Nanobody design against a probable uroporphyrin-III C-methyltransferase

The starting design is a 117-residue nanobody (VHH) with no reliably predicted position on its target, a probable uroporphyrin-III C-methyltransferase. All structures and binding effects here are computed, not measured.

Target sequence: MAKVGVRVKVKRIYWPRDPDDGPWVLVERLWPRGVRRGSVDLWMKEAAPSPELRKWFSHDPSKWEEFRTRYLEELSRNPAVEELLEIARRGNVTLVYSARDEEHNGAVVLREFLEKALEG

Starting design: EVQLVESGGGLVQTGGSLRLSCTASGSLSNFIFTGWYRQVPGTQYELVAGIFLLGGTLYEDSVKGRFTISRDNAKNTLYLQMNSLKPEDTGMYYCAGIIARDADRSWGQGTQVTVSS

Modelled complex:
């Protein structure tokens, strides 16, 4: 029983930091406008959706289920995700995103992937 | 609490090399990420190079191909090999580590790198 109480959070990068957030991890390929370098603990852009998938999705909610499926497949083969899994095993971690759509973004999919991996 | 002590800074001419060392008072495996940061005058610290718990590395774009981060877990020491140094690499270099439960970094006192043109 390695990680009792470990939680993966998703939070918009522009909101305040909470004491139990743990490290703030940005998984986007471009640095968001208006964000200070020090407010993000880790920038792991190699775990972000591929440039092709991101361009295809273009934040279109009608494409959400296909985006989710394809990004989960990308994550299953991505070595950078192993580092993030190990971080999450050691304590709480917060995935931060810049998108205005709080329900349809890459961080939501990444949390789903990480939570399932931590269960099993 | 883990203390970090940097060494290896100095004055070097453009094109020269330096090797920075950072020795931890405890195990480096206590950190989820360890790295070298430099302070740009009048601004915040920027990550120069870092290494994750499993060995994956990160480099700031301007140093890729010139700097190499490594660690020796048996000696609790983090290294930065800096080659092909440029005047814009001048700055105070700090090593730091992140502990998973609190995102606060443990920082060393810094070592000065000065690259003359």
């Amino acid at each position: 029983m390695a990680k009792v109480g470990v939680r993966v959070k998703v939070k918009r990068i522009y909101w305040p930091r909470d004491p139990d957030d743990g490290p703030w991890v940005l998984v986007e390929r471009l640095w968001p406008r208006g964000v200070r370098r020090g407010s993000v603990d880790l920038w792991m852009k190699e775990a972000a959706p591929s440039p092709e998938l991101r361009k295809w999705f273009s934040h279109d909610p009608s494409k959400w289920e296909e985006f989710r499926t394809r990004y989960l497949e990308e994550l299953s083969r991505n070595p950078a995700v192993e580092e993030l899994l190990e971080i999450a095993r050691r304590g709480n971690v917060t995935l931060v995103y810049s998108a205005r759509d709080e329900e349809h973004n890459g961080a939501v999919v990444l949390r789903e992937f990480l939570e399932k991996a931590l269960e099993g | 609490e883990v203390q970090l002590v940097e060494s290896g800074g100095g004055l070097v001419q453009t094109g020269g090399s330096l090797r920075l060392s950072c020795t931890a008072s405890g195990s480096l495996s206590n950190f989820i990420f360890t790295g070298w940061y430099r302070q740009v005058p009048g601004t915040q610290y920027e990550l120069v190079a870092g290494i994750f718990l499993l060995g994956g590395t990160l480099y700031e774009d301007s140093v890729k191909g010139r700097f190499t981060i490594s660690r020796d877990n048996a000696k609790n020491t983090l290294y930065l090999q800096m080659n092909s140094l440029k005047p814009e690499d001048t700055g105070m270099y700090y090593c730091a580590g992140i502990i998973a439960r609190d995102a606060d970094r443990s920082w060393g006192q810094g070592t000065q790198v000065t690259v003359s043109s």

Numbering is sequential along each chain and follows no antibody scheme. Each mutant is made from and compared with the reference, the best design so far. Mutations are always in the binder.

1. F33Q replaces Phe33 in CDR1, whose contacts cannot be assigned in the unsettled starting design. With this mutation, predicted binding gets better, and the mutant becomes the reference. The nanobody now has a defined position, with Gln33 against target Leu42. A slimmer, more flexible side chain may fit here more easily than a ring.

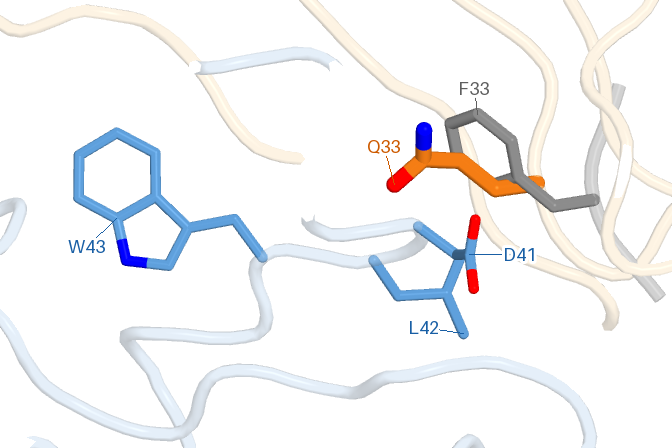
F33Q, with the old side chain gray, the new one orange, and target Asp41, Leu42 and Trp43 blue. In every panel, a dashed line is a polar contact in that particular model; the description keeps to bonds found in a majority of the models.

2. F52K puts a charge in CDR2, where Phe52 rests on target Met44 and Glu83. The predicted direction for binding is sharply downward. No dependable placement remains. Although lysine could in principle pair with Glu83, the site probably needs nonpolar packing more.

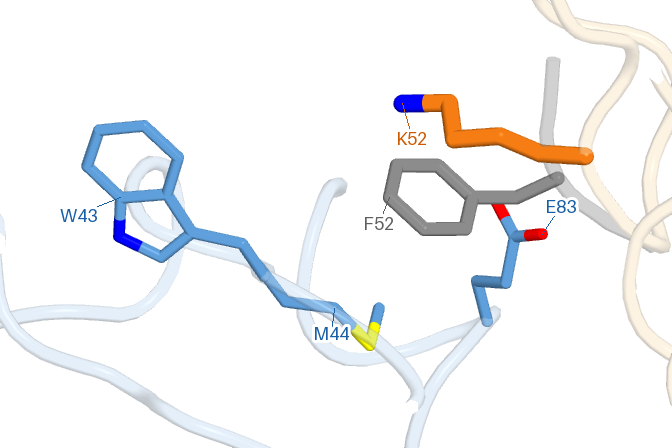
F52K beside target Trp43, Met44 and Glu83.

3. I99Y changes Ile99 in CDR3, which has no consistent target contact. The computed call: far better, making this the reference. Tyr99 has no consistent contact either. Elsewhere, binder Phe52 gains target Leu42, and binder Ala103 gains target Pro23 and Asp41, while target Asp41 loses its packing with binder Ile98 and its backbone hydrogen bond with binder Arg105. The benefit is probably indirect, perhaps through a reshaped CDR3.

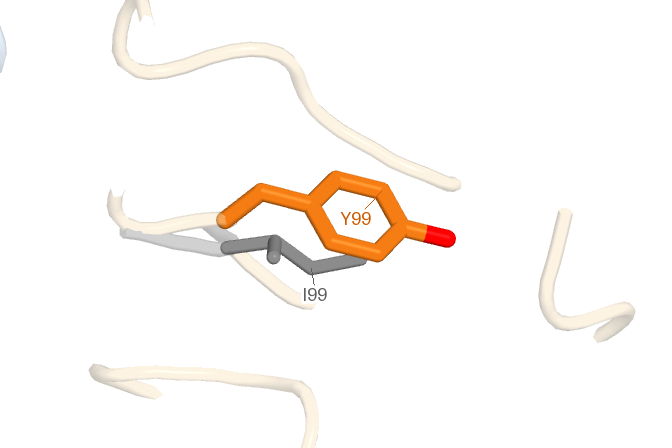
I99Y, with no target residue near enough to draw.

4. F52L shrinks the side chain that now spans target Leu42, Met44 and Glu83. Predicted binding stays about where it was, and the reference stands. Leu52 keeps only Glu83; binder Leu53 gains target Ile87, and binder Ile32 loses target Leu42. The ring seems dispensable when a sizeable hydrophobic side chain replaces it.

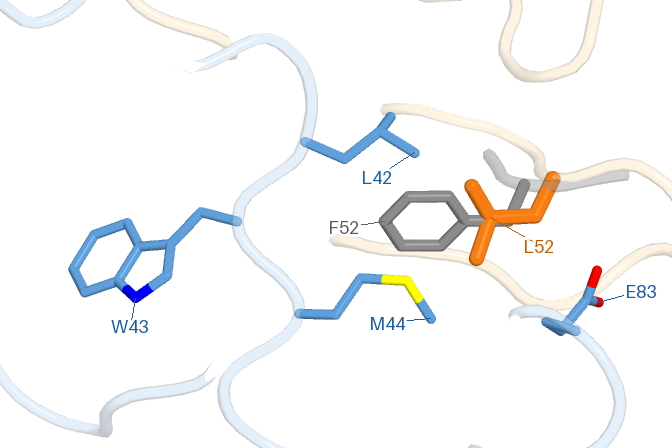
F52L among target Leu42, Trp43, Met44 and Glu83.

5. L53I alters CDR2's Leu53, which lies against target Glu86 and Arg90 and hydrogen-bonds through its backbone to target Glu83. Modelled binding moves in neither direction, so the mutation is not kept. Ile53 makes the same contacts, suggesting that either isomer can cover the aliphatic stems of these charged helix residues.

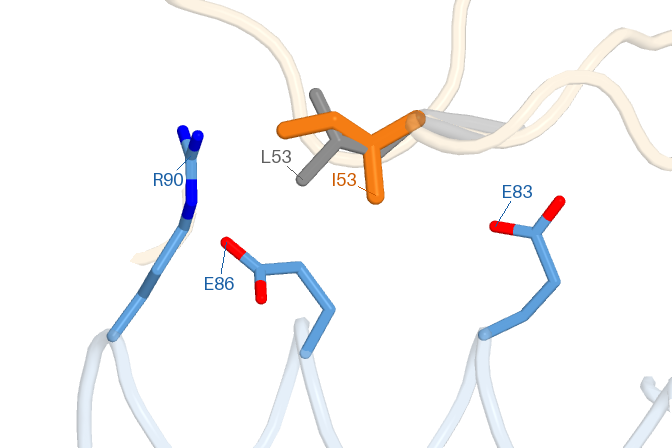
L53I with target Glu83, Glu86 and Arg90.

6. N30D adds a negative charge in CDR1, where Asn30 only grazes target Arg90. The predicted verdict: no real difference, and no change of reference. Asp30 remains just as peripheral and forms no salt bridge, so it probably sits too far out to exploit the opposite charge.

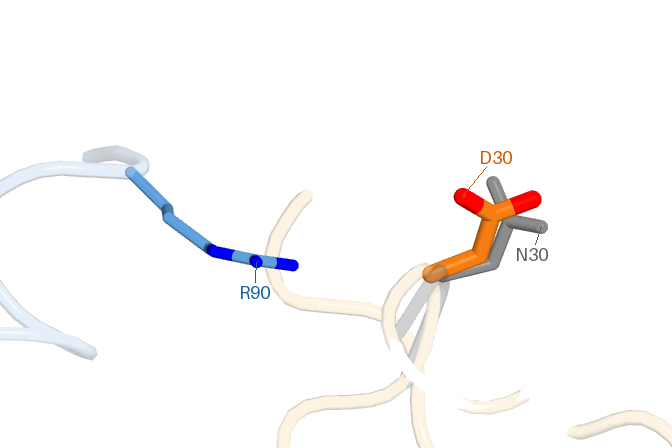
N30D near target Arg90.

7. I98F enlarges Ile98 in CDR3, which lightly brushes target Asp41 and Leu42. When it comes to predicted binding, this mutant is far worse. The nanobody can no longer be placed with confidence. A rigid ring may crowd the interface or disturb CDR3; light contact need not mean spare room.

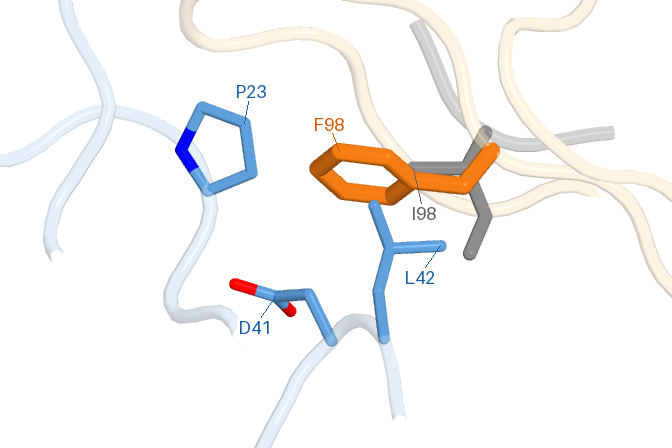
I98F with target Pro23, Asp41 and Leu42.

8. S29Y, L54Q and G56V come together. In CDR1, the Ser29 backbone hydrogen-bonds to target Arg90. In CDR2, the Leu54 and Gly56 backbones bond to target Glu83, and Leu54 covers target Glu82, Glu83 and Glu86. Expected binding heads steeply downward, and the complex has no settled arrangement. Disruption of the turn around Glu83 is plausible, but no single mutation can be blamed.

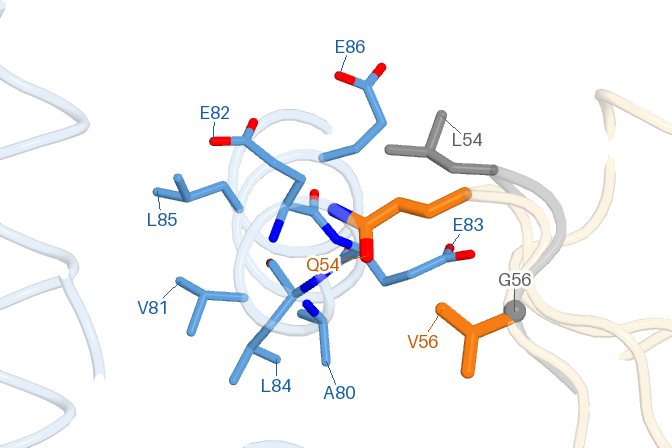
L54Q and G56V, laid onto the reference pose, with target Ala80 through Glu86.

9. Q33W puts an indole where Gln33 meets target Leu42. The computed call: far worse. The defined binding position disappears. Since phenylalanine here also leaves the nanobody unplaced, large aromatic side chains probably do not fit.

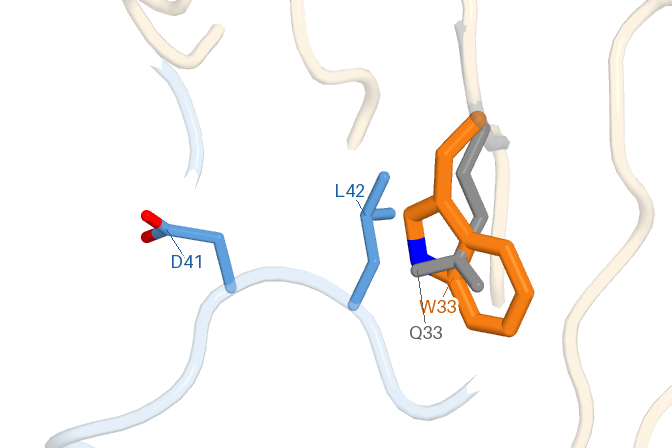
Q33W, laid onto the reference pose, with target Asp41 and Leu42.

10. A100Y enlarges CDR3's Ala100, which sits against target Arg90. Predicted binding gets much worse. Tyr100 instead reaches target Pro23, Gly91 and Asn92, hydrogen-bonding to the Asn92 backbone, while binder Phe52 loses target Leu42. The added contacts apparently cannot make up for the close fit that alanine allows.

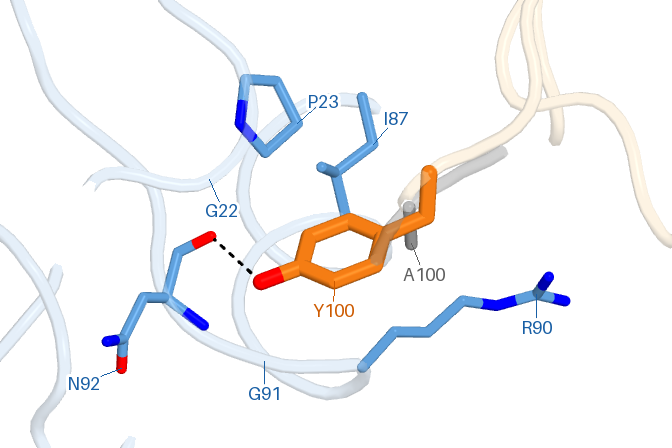
A100Y with target Gly22, Pro23, Ile87, Arg90, Gly91 and Asn92.

11. L53I, G56S and R105Y are combined. The Leu53 and Gly56 backbones bond to target Glu83, Leu53 also meets target Glu86 and Arg90, and CDR3's Arg105 forms a salt bridge with target Asp41. In sum, predicted binding is level, and the reference stays. Ile53 preserves its contacts, while Ser56 keeps the backbone bond and adds packing and another hydrogen bond to Glu83. Tyr105 hydrogen-bonds to Asp41, which binder Ala103 no longer rests against. Gains and losses may cancel.

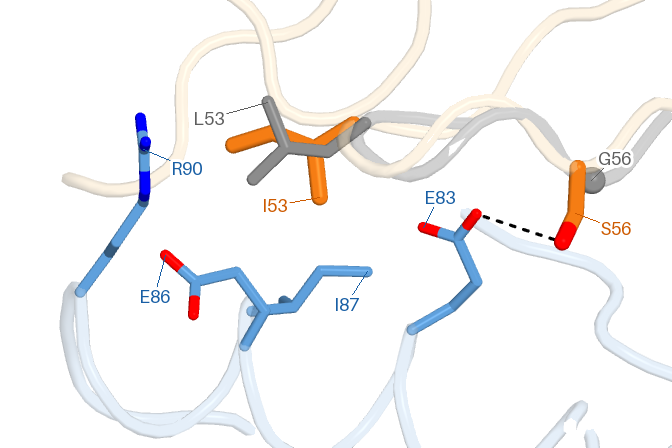
L53I and G56S with target Glu83, Glu86, Ile87 and Arg90.

12. F52L, L58Q and A103G span CDR2 and CDR3. Phe52 contacts target Leu42, Met44 and Glu83, Leu58 skims target Trp43 and Lys45, and Ala103 rests on target Pro23 and Asp41. The predicted verdict: better, and all three enter the reference. Leu52 holds the same partners, Gln58 hydrogen-bonds to target Glu46 and the Trp43 backbone, and Gly103 makes only glancing contact. Binder Leu53 gains target Ile87, binder Ile32 loses target Leu42, and binder Arg105 trades its salt bridge for a bond to the Asp41 backbone. Gln58's polar contacts are a plausible source of the gain, although this mutant does not isolate them.

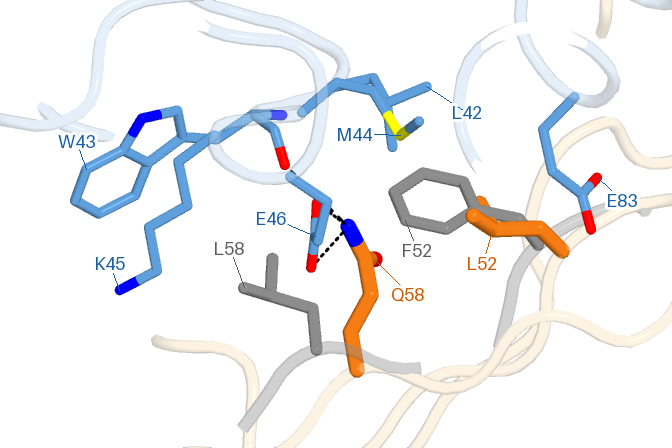
F52L and L58Q with target Leu42 through Glu46 and Glu83.

13. I32P, L53F and G103A alter every CDR. Ile32 contacts target Pro23 and Ile87; Leu53 covers target Glu86, Ile87 and Arg90 and bonds to target Glu83; Gly103 grazes target Gly22, Pro23 and Asp41. Here modelled binding gets far worse, with no reliable placement. Earlier references tolerate Ala103, so proline's backbone constraint or phenylalanine's bulk is the likelier cause.

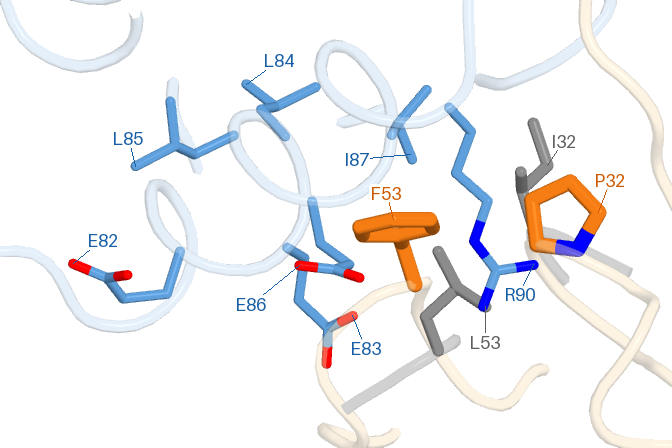
L53F and I32P, laid onto the reference pose, with target Glu82 through Ile87 and Arg90.

14. G55N, G56Y and T57A change a stretch of CDR2 where both glycine backbones bond to target Glu83 and Thr57 just reaches target Glu46. Predicted binding shows no clear movement, and none is carried forward. Both backbone bonds survive, and Tyr56 lies against target Glu46, Pro79, Ala80 and Glu83. Ala57 has no consistent contact, and binder Leu52 loses target Leu42. The backbone bonds may matter more here than added surface.

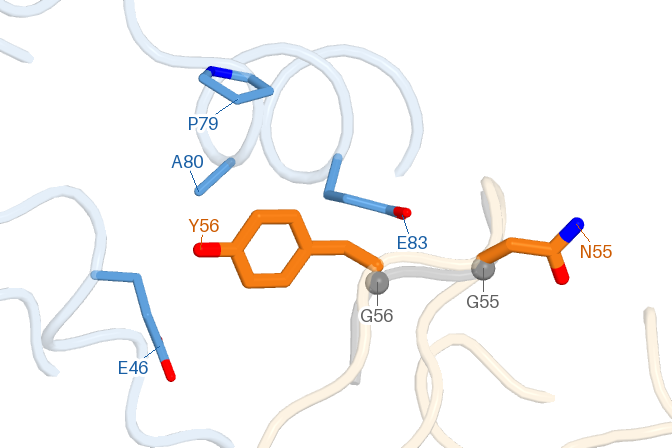
G56Y and G55N with target Glu46, Pro79, Ala80 and Glu83.

15. L52T, D102L and R105Y are made together. Leu52 contacts target Leu42, Met44 and Glu83; CDR3's Asp102 skims target Arg17, Gly22, Pro23 and Asp41; Arg105 bonds to the Asp41 backbone. The computed call: far worse. Thr52 keeps only Glu83, now hydrogen-bonding to it, while binder Gly55 and Gly56 lose their bonds to that residue and binder Leu53 loses target Ile87. Leu102 stays peripheral, Tyr105 bonds to Asp41, and binder Gln44 gains target Arg36. The loosened hold of CDR2 may explain the drop, though the mutations cannot be separated.

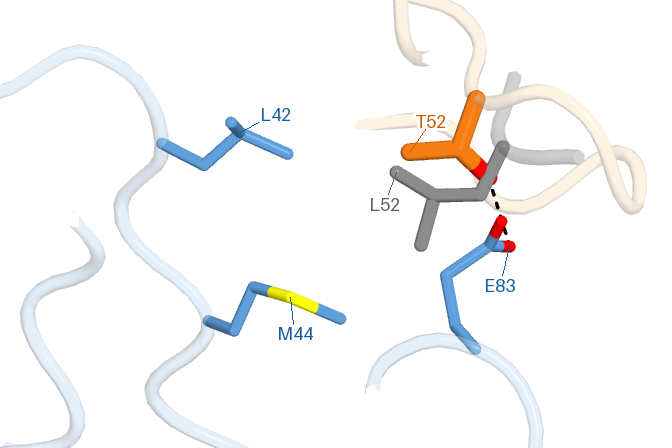
L52T with target Leu42, Met44 and Glu83.

16. L52R alone replaces the leucine lying across target Leu42, Met44 and Glu83. Predicted binding gets worse. Arg52 gives up Leu42 but bonds to the backbone of target Trp43 and forms a salt bridge with target Glu46. Among other shifts, binder Gln58 loses its bond to Glu46 and binder Leu53 loses target Ile87. As with lysine, charge seems a poor substitute for nonpolar packing, and arginine may also compete with Gln58.

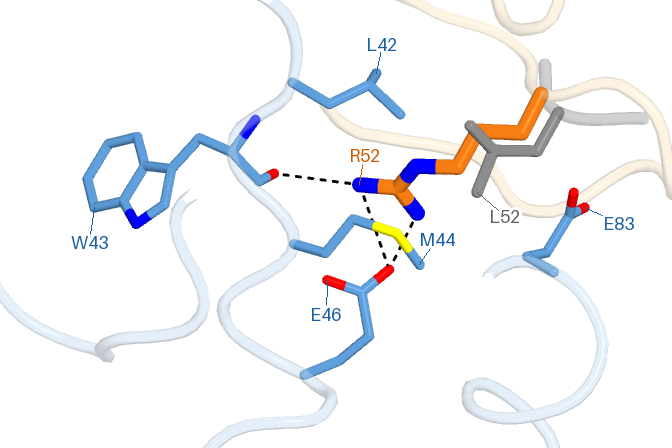
L52R with target Leu42, Trp43, Met44, Glu46 and Glu83.

17. Q58Y removes the amide that bonds to target Glu46 and the backbone of target Trp43. The expected direction for binding is downward. Tyr58 finds no lasting contact, which supports the inference that glutamine's hydrogen bonds contribute to the interface.

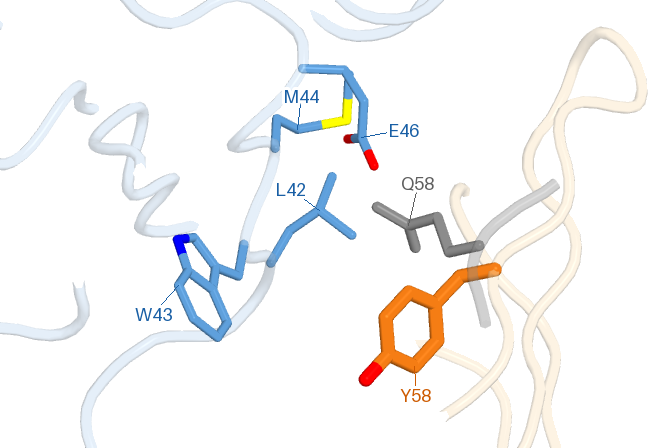
Q58Y with target Leu42, Trp43, Met44 and Glu46.

18. S29Q, G103D and R105H affect CDR1 and CDR3. Ser29's backbone bonds to target Arg90, Gly103 brushes target Gly22, Pro23 and Asp41, and Arg105 bonds to the Asp41 backbone. The predicted verdict: far worse. Yet Gln29 keeps its bond, Asp103 forms a salt bridge with target Arg17, and His105 bonds to Asp41. Binder Gln44 and Ile98 also gain target Arg37 and Asp41, respectively. These contacts do not explain the loss.

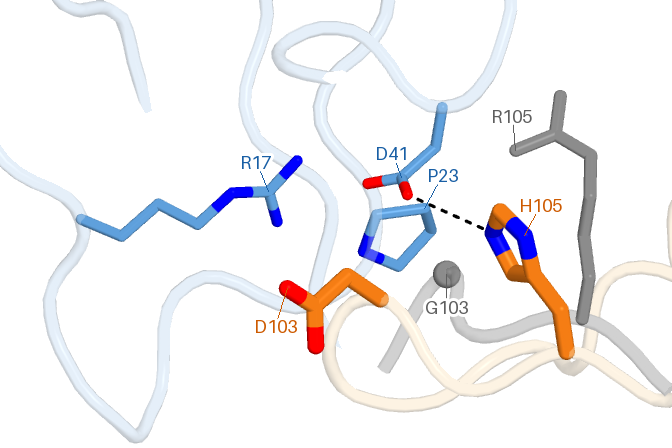
G103D and R105H with target Arg17, Pro23 and Asp41.

19. L53F, L54Y and G103R all add bulk. Between them, the leucines cover target Glu82, Glu83, Glu86, Ile87 and Arg90, while Gly103 skims target Gly22, Pro23 and Asp41. Predicted binding gets much worse, and no convincing arrangement emerges. Phe53 also appears in mutant 13, which makes it a suspect, but it is never tested alone.

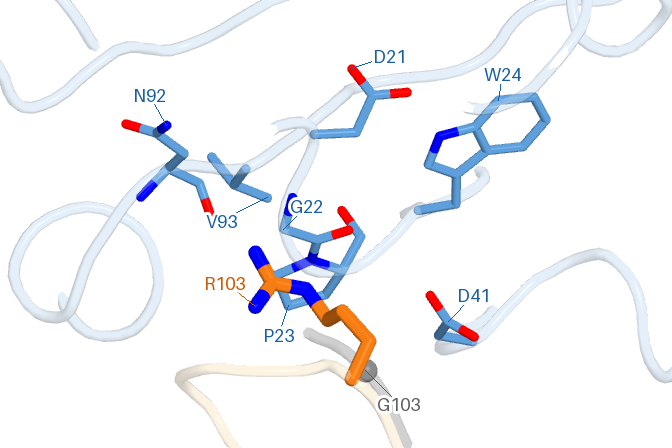
G103R, laid onto the reference pose, with target Asp21 through Trp24, Asp41, Asn92 and Val93.

The best design overall is mutant 12, carrying F33Q, F52L, L58Q, I99Y and A103G. It is predicted to bind far better than the start, with a confidently modelled interface.

Final design: EVQLVESGGGLVQTGGSLRLSCTASGSLSNFIQTGWYRQVPGTQYELVAGILLLGGTQYEDSVKGRFTISRDNAKNTLYLQMNSLKPEDTGMYYCAGIYARDGDRSWGQGTQVTVSS

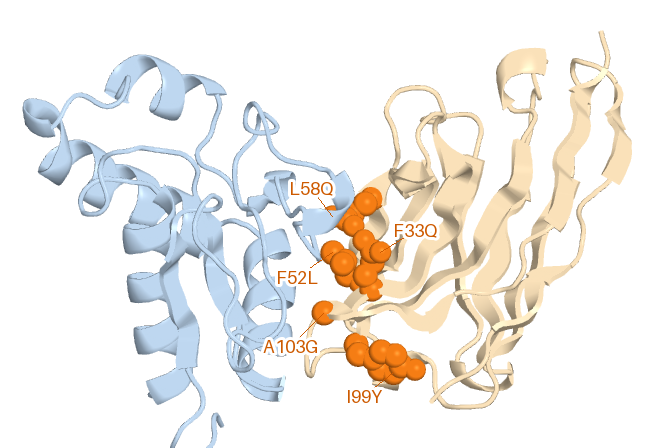
The final complex, with the target pale blue, the binder pale orange, and side chains that differ from the start as orange spheres.

The predictions favor a binder whose CDR2 wraps target Glu83 in backbone hydrogen bonds from positions 53 to 56, with aliphatic side chains at 53 and 54 lying along the target helix. Binder position 52 is best hydrophobic, leucine or phenylalanine, facing target Leu42 and Met44. Glutamine suits position 58, bonding to target Trp43 and Glu46, and position 33, against target Leu42. Tyrosine is favored at 99, apparently indirectly, and a small residue at 100, beside target Arg90. Around this core, binder Ser29 bonds to target Arg90, binder Ile32 meets target Pro23 and Ile87, binder Arg105 bonds to target Asp41, and the binder's framework Glu46 pairs with target Arg37.

The predictions disfavor positive charge at binder position 52 and the aromatic residues tried at 33, 58, 98 and 100. Rings at 53 and 54 are suspect only from combined mutations. Positions 55 and 56 can accept some larger side chains, without evident benefit. Extra contacts alone are a poor guide on this surface, where several mutants gain hydrogen bonds or salt bridges and are still predicted to bind worse.